Interviewer: How does a nanobody grip a site that mixes exposed strand backbone, aromatic rings and acidic side chains? The target is Regulator of ribonuclease activity B from Balneolaceae, possibly just one domain.

Target sequence: MKRSENINQEVVNNITRFGGDLDEERPVDFFLYFPSEYAAVQVEVELINLRFYTEVRYDELTEDWGLFANKKMNVTTERLEDIGNWMEQLANKYGGQYDGWGTVI

Starting nanobody: QVQLVESGGGLVQAGGSLRLSCAASGFIFISGLRGWYRQAPGKEREFVAAIRYGGEYPYYADSVKGRFTISRDNAKNTVYLQMNSLKPEDTAVYYCAVRYGFGLLGEDGKGYWGQGTQVTVSS

In silico complex, binder last:
Amino acid sequence: MKRSENINQEVVNNITRFGGDLDEERPVDFFLYFPSEYAAVQVEVELINLRFYTEVRYDELTEDWGLFANKKMNVTTERLEDIGNWMEQLANKYGGQYDGWGTVI
Amino acid sequence: QVQLVESGGGLVQAGGSLRLSCAASGFIFISGLRGWYRQAPGKEREFVAAIRYGGEYPYYADSVKGRFTISRDNAKNTVYLQMNSLKPEDTAVYYCAVRYGFGLLGEDGKGYWGQGTQVTVSS
Repeated sequence: MKRSENINQEVVNNITRFGGDLDEERPVDFFLYFPSEYAAVQVEVELINLRFYTEVRYDELTEDWGLFANKKMNVTTERLEDIGNWMEQLANKYGGQYDGWGTVI
Repeated sequence: QVQLVESGGGLVQAGGSLRLSCAASGFIFISGLRGWYRQAPGKEREFVAAIRYGGEYPYYADSVKGRFTISRDNAKNTVYLQMNSLKPEDTAVYYCAVRYGFGLLGEDGKGYWGQGTQVTVSS
């Protein structure tokens, strides 16, 4: 089992444990980071075309550019692993990195 | 909910070393910064070190660069702070902290804090 799969499953389990309903679509947040605003915007355009809500912001603590992406979806460990792998590849194309996901209850 | 448990604090002579650990549980997210802040008596809490879940690049306060090393084990959801060449000025309560995402999106970057572990460096 990949290390990311284990952590994703733990978070999915916690969603149910704390009263979330995985049978319904829920808002899911994704975070990526880039060395420049230009790089973040290149990825942002692709995510907008895939119907994510997005925001680009400078992160003063880490002194780099964050890309927030949000979309409603059904949350399963497999789906989040697949999206994470895809987002990591997309971010790496522009010198950035995927930093994982989160949701709300 | 989110729980952060620190360990590894204690009393050490100047020039010595300590290793702090912080185990995390109960997250509904994996993104964000994992790190350490410290607070000496009568002073404000200050940043020490942080590392992202997804990145390999650590961040350090200038006062600890070259002496402290942060690392992580994502499979154990644990971060470590290796503190070498300790000075009396490093005496503080060290708090494990987790920041969700980059903390600026619609809310004040919700932070999660441990109860703290005392580090005392004697001269």

Designer: It has to pair backbone groups, cover greasy patches and accommodate charge. Every structure and outcome here is computed, not measured. Numbering runs sequentially along each chain, without an antibody scheme.

Interviewer: Take R52Q/G101N. In CDR2, Arg52 forms a salt bridge with the target's Asp64 and contacts its Tyr33, Thr62 and Asp99. In CDR3, Gly101 grazes the target's Phe31 and Tyr33.

Designer: The calculation strongly disfavors this variant and finds no reliable pose. Lost charge or a crowded glycine position could be responsible.

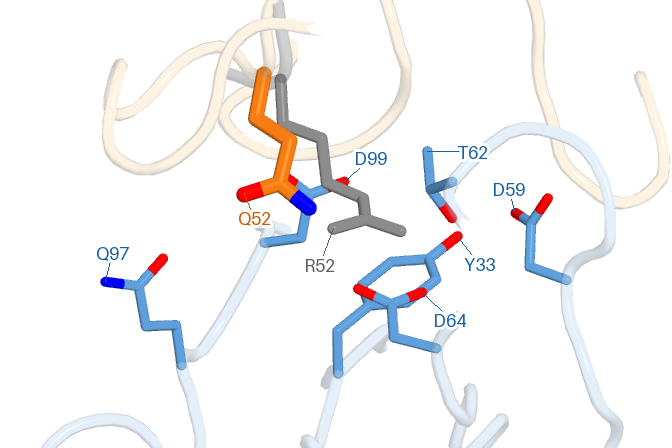
R52Q laid onto the parent's pose near target Asp64 and Asp99, with the old side chain gray, the new orange and target residues blue. Here and below, any dashes link polar atoms that lie close in one sampled model; the description keeps to bonds found in a majority of the models.

Interviewer: What about I28M in CDR1? Ile28 rests against the target's Asn14, Ile15, Phe18, Val104 and Ile105.

Designer: Predicted binding is essentially unchanged, so isoleucine stays. Methionine covers much the same patch and keeps the backbone hydrogen bond to target Thr103, suggesting that either hydrophobic shape fits.

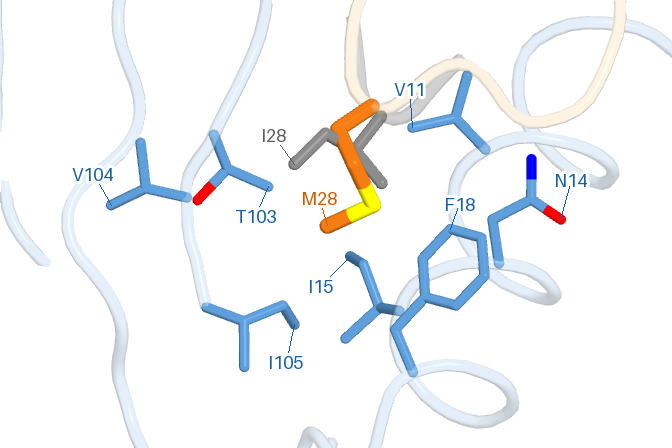
I28M beside target Ile15, Phe18 and Ile105.

Interviewer: And I30S/L105F? Ile30 touches the target's Ile7, Gly100 and Trp101, pairing backbones with the last. Leu105, in CDR3, has no lasting contact.

Designer: The pair is predicted to strengthen binding and becomes the parent. Ser30 keeps the pairing and adds a hydrogen bond to target Trp101's backbone, while Phe105 reaches target Leu61. Binder Asn77 gains a bond to target Glu10, though CDR2 loses backbone bonds to target Asp99. Either mutation might supply the benefit.

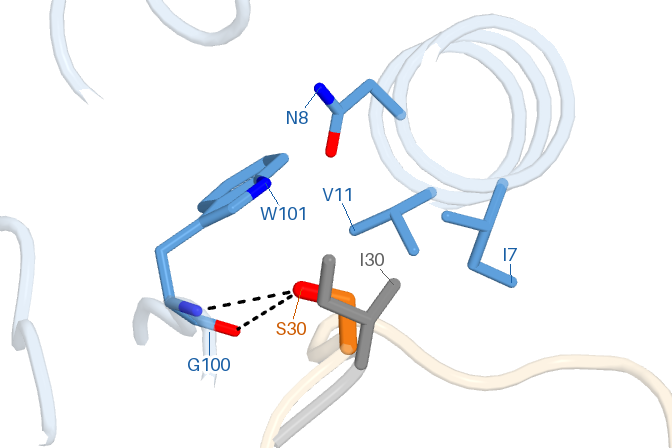
I30S near target Ile7 and Trp101.

Interviewer: Suppose R52Q comes alone. Arg52 now bridges the target's Asp64 and Asp99 and contacts its Tyr33 and Thr62.

Designer: That is predicted to weaken binding. Gln52 only brushes target Asp99, and the pose moves. A neutral amide cannot form salt bridges, so this acidic patch probably wants the positive charge.

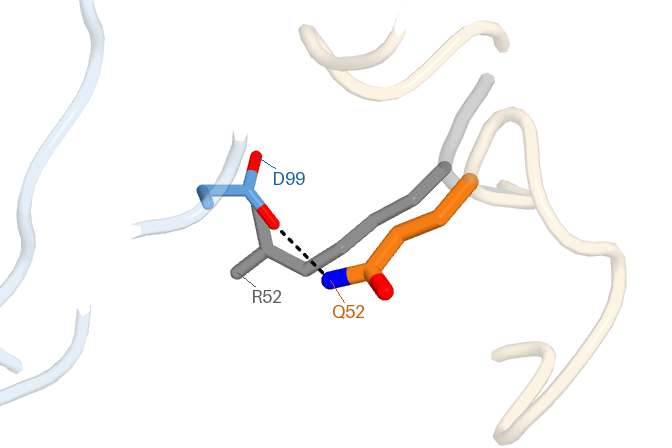
R52Q near target Asp99, with the old binder laid onto the new pose.

Interviewer: How does F29L/F105M fare? Phe29 skims the target's Val11, Trp101 and Gly102, and Phe105 lies against its Leu61.

Designer: It is predicted to destabilize the complex severely, leaving no trustworthy pose. Both aromatic rings go together, and those modest contacts don't explain so large a loss.

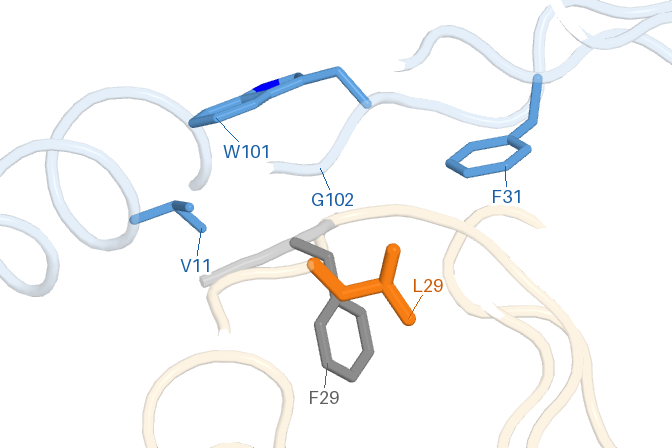
F29L near target Val11, Trp101 and Gly102.

Interviewer: Consider S30E. Ser30 touches the target's Ile7 and hydrogen-bonds to its Trp101 backbone.

Designer: The calculation disfavors it. Glu30 gains a salt bridge to target Arg3 and still bonds to Trp101, but loses the extra backbone bond and the Ile7 contact. Binder Asn77 also releases target Glu10. The new ion pair apparently fails to repay those losses.

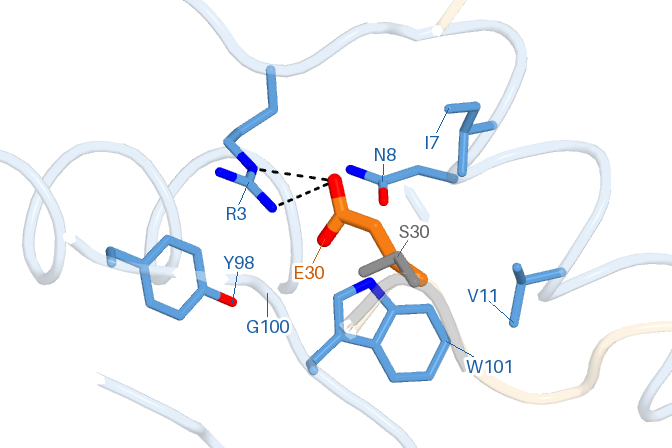
S30E near target Arg3, Ile7 and Trp101.

Interviewer: What of G55S, where the CDR2 glycine scarcely meets target Tyr33?

Designer: It is predicted to stabilize the complex and is carried forward. Ser55 merely grazes target Gln97, so contacts offer little explanation. Serine may restrict the loop's flexibility.

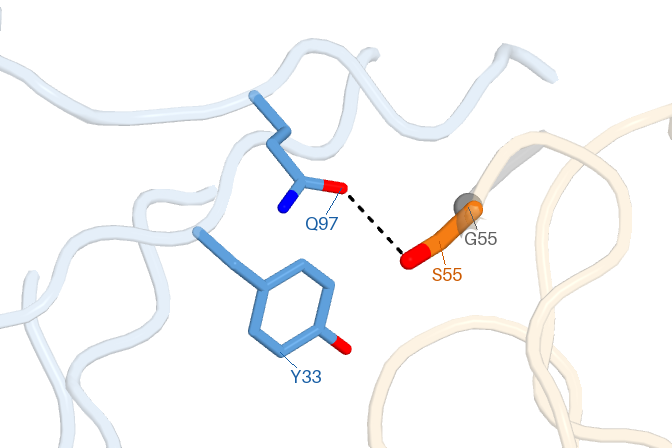
G55S near target Tyr33 and Gln97.

Interviewer: Then G54P/R99Y. Gly54 lightly touches the target's Arg3, and Arg99 in CDR3 forms a salt bridge with its Asp59.

Designer: This variant is heavily disfavored by the calculation, with no dependable pose. Proline could distort CDR2, and tyrosine removes a charge, but the effects can't be separated.

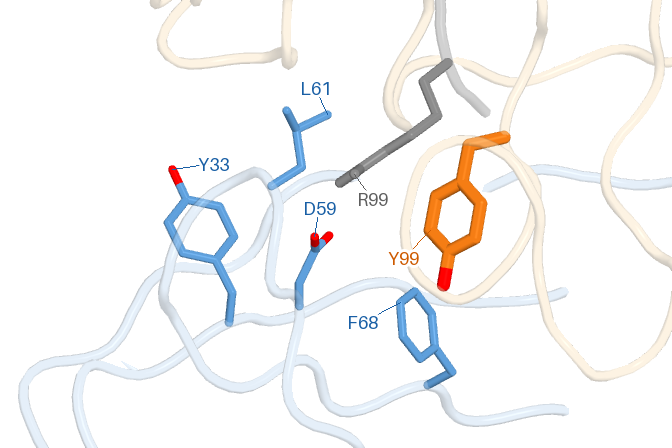
R99Y near target Asp59, Leu61 and Phe68.

Interviewer: And G32I/Y53R? Gly32's backbone hydrogen-bonds to the target's Asp99, while Tyr53 leans on its Ile7.

Designer: Together they are predicted to strengthen binding, giving a new parent. Ile32 loses that bond and sits loosely by Ile7 and Asp99, Arg53 keeps the Ile7 contact, and binder Ser31 gains a bond to Asp99. Extra positive charge may suit this acidic target, though Arg53 shows no salt bridge and neither mutation is isolated.

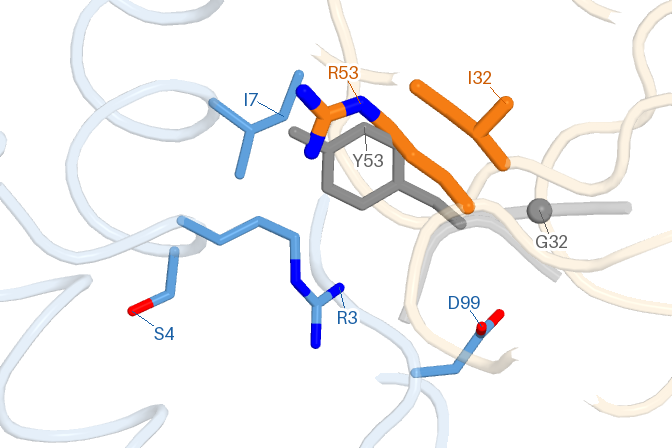
G32I/Y53R near target Ile7 and Asp99.

Interviewer: What happens with F29S/S31A? Phe29 still has only glancing contacts. Ser31 touches the target's Phe31 and Gly100 and hydrogen-bonds to its Asp99 and Trp101.

Designer: The calculation favors the pair, and both are kept. Ser29 bonds to target Trp101's backbone, while Ala31 retains the packing without the hydrogen bonds. Binder Ile28 loses target Asn14 and Ile15, and binder Tyr100 loses target Asp29. The new bond to the strand may outweigh all that, or alanine may simply fit better.

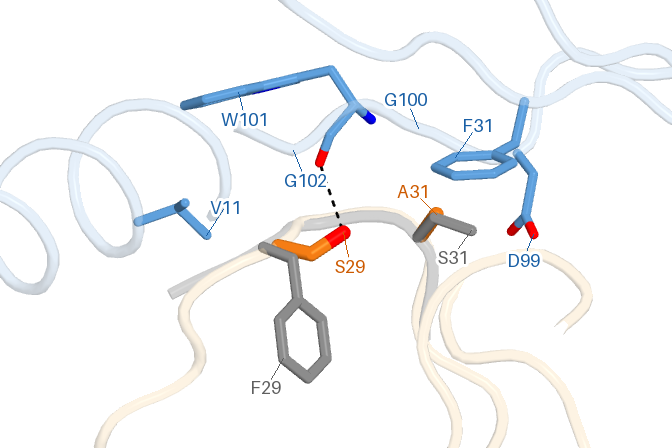
F29S/S31A near target Phe31, Asp99 and Trp101.

Interviewer: Take S29R, replacing the serine bonded to target Trp101's backbone.

Designer: Predicted binding weakens sharply. Arg29 lies against target Gly102 without that bond. This single mutation suggests that serine's short polar reach matters, although arginine's charge could also be unwelcome.

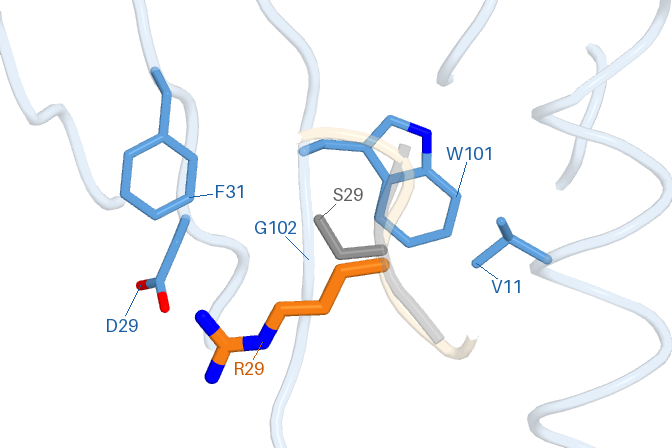
S29R near target Trp101 and Gly102.

Interviewer: How about F27A/F102Y? Phe27's backbone bonds to target Asn14. Phe102, in CDR3, nestles among the target's Phe31, Arg57, Gly66, Leu67 and Phe68.

Designer: The complex is predicted to be greatly destabilized. Ala27 keeps its bond. Tyr102 bonds to the backbones of target Leu32 and Leu67 but loses Arg57 and Phe68. The hydroxyl may pull the ring from its seat, or Phe27's ring may have supported CDR1.

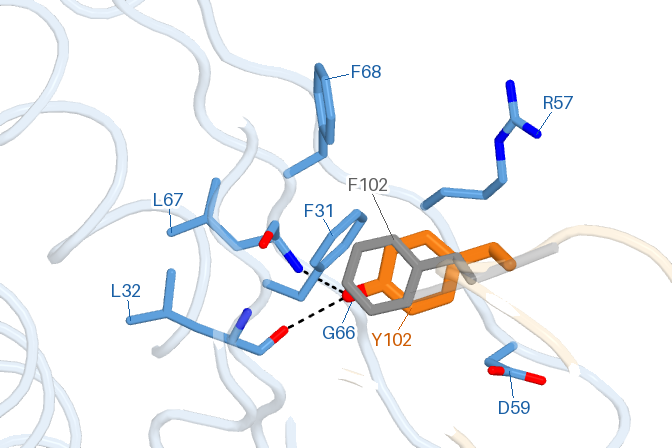
F102Y among target Phe31, Leu32, Arg57, Leu67 and Phe68.

Interviewer: And R99G/F102W, changing the partner of target Asp59 and that same nestled ring?

Designer: The calculation strongly disfavors it. Gly99 makes no lasting contact, though binder Arg52 picks up Asp59. Trp102 trades target Phe31 for Glu55. The larger ring may fit poorly, but losing Arg99 could matter as much.

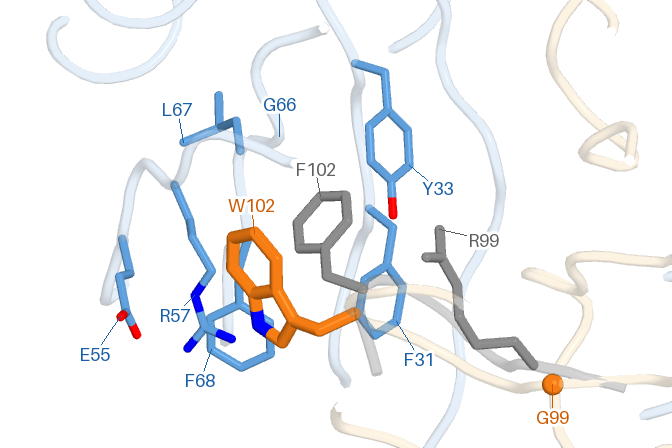
R99G/F102W near target Phe31, Glu55, Arg57 and Phe68.

Interviewer: Consider S30G/F105S. Ser30 contacts the target's Ile7 and Trp101, and Phe105 covers its Leu61.

Designer: A large loss of binding is predicted, and no credible pose emerges. Removing a hydroxyl from the strand edge and a ring from the leucine could each contribute.

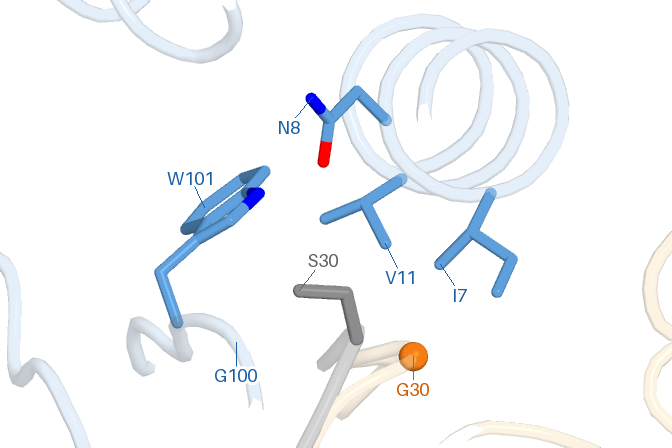
S30G near target Ile7 and Trp101.

Interviewer: What about R53M/R99S? Arg53 touches the target's Ile7, and Arg99 pairs with its Asp59.

Designer: It is predicted to destabilize the complex substantially. Met53 only skims target Asp99, Ser99 has no steady partner, and the binder shifts, breaking Arg52's bridge to Asp99. Shedding positive charge against an acidic surface is a plausible cause.

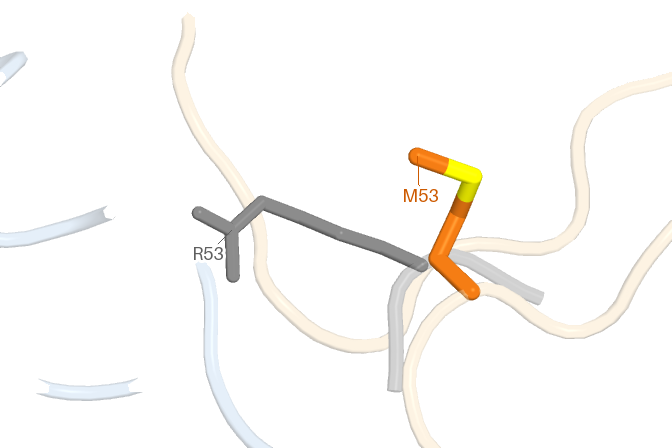
R53M, with the old binder laid onto the new pose and no target residue close enough to draw.

Interviewer: Then S29R/S30G, where both serines hydrogen-bond to target Trp101?

Designer: This is strongly disfavored by the calculation. Arg29 meets target Val11, Gly30 hardly reaches Trp101, and the pose changes. The bonds to Trp101 disappear, which probably loosens CDR1. S29R is already very costly alone, so glycine's share is unclear.

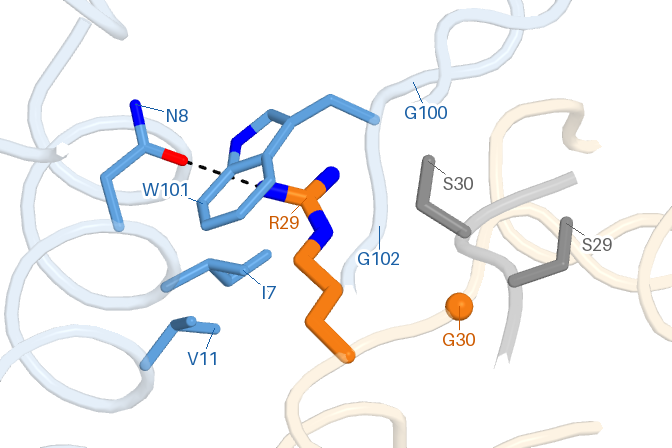
S29R/S30G near target Val11 and Trp101, with the old binder laid onto the new pose.

Interviewer: And S29W/S30M, at those same Trp101-bonded serines?

Designer: They are predicted to weaken binding greatly. Trp29 touches target Gly102, Met30 covers target Ile7, Gly100 and Trp101, and binder Ile28 regains contacts. Backbone pairing survives, but the other bonds to Trp101 vanish. Added hydrophobic contact apparently cannot replace them.

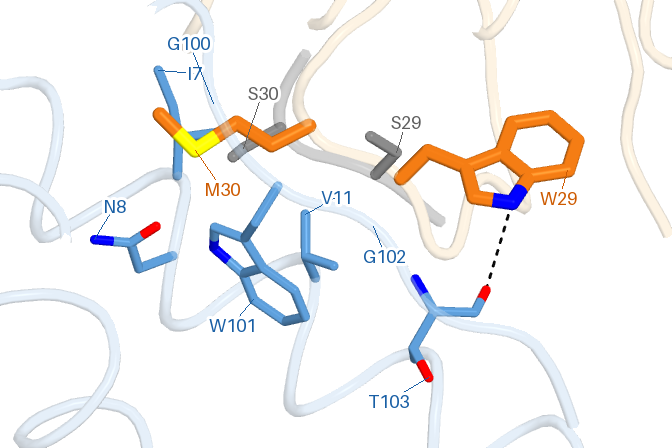
S29W/S30M near target Ile7, Trp101 and Gly102.

Interviewer: Which design comes out best overall?

Designer: The parent carrying F29S/I30S/S31A/G32I/Y53R/G55S/L105F. It is predicted to bind far more strongly than the start, with a confidently modelled interface.

Final sequence: QVQLVESGGGLVQAGGSLRLSCAASGFISSAILRGWYRQAPGKEREFVAAIRRGSEYPYYADSVKGRFTISRDNAKNTVYLQMNSLKPEDTAVYYCAVRYGFGLFGEDGKGYWGQGTQVTVSS

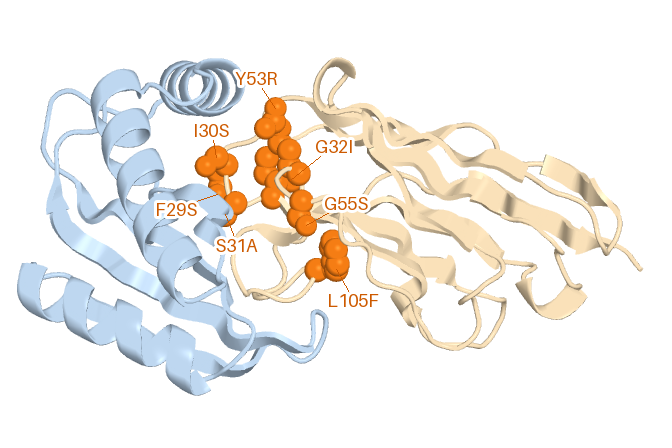
The final complex, with the target pale blue, the binder pale orange and side chains that differ from the start as orange spheres.

Interviewer: So what does this target want from a binder?

Designer: The predictions favor small hydroxyl side chains at binder positions 29 and 30, bonding to the strand at target Trp101, with alanine at 31 against target Phe31. They favor arginine at 52 for target Asp64 and Asp99. Position 28 takes isoleucine or methionine against target Phe18 and Ile105, while Ile32 and Arg53 sit by target Ile7. Serine is favored over glycine at 55, for unclear reasons.

In CDR3, they favor keeping Arg99 for target Asp59, Phe102 between target Phe31 and Phe68, and Phe105 on target Leu61, though each is only ever changed alongside another mutation.

The clearest things to avoid are arginine at 29, glutamate at 30 and glutamine at 52. Paired mutations also argue against bulky replacements for both CDR1 serines, or a tyrosine or tryptophan at 102. A new salt bridge or extra packing is not enough when it displaces contacts that already fit.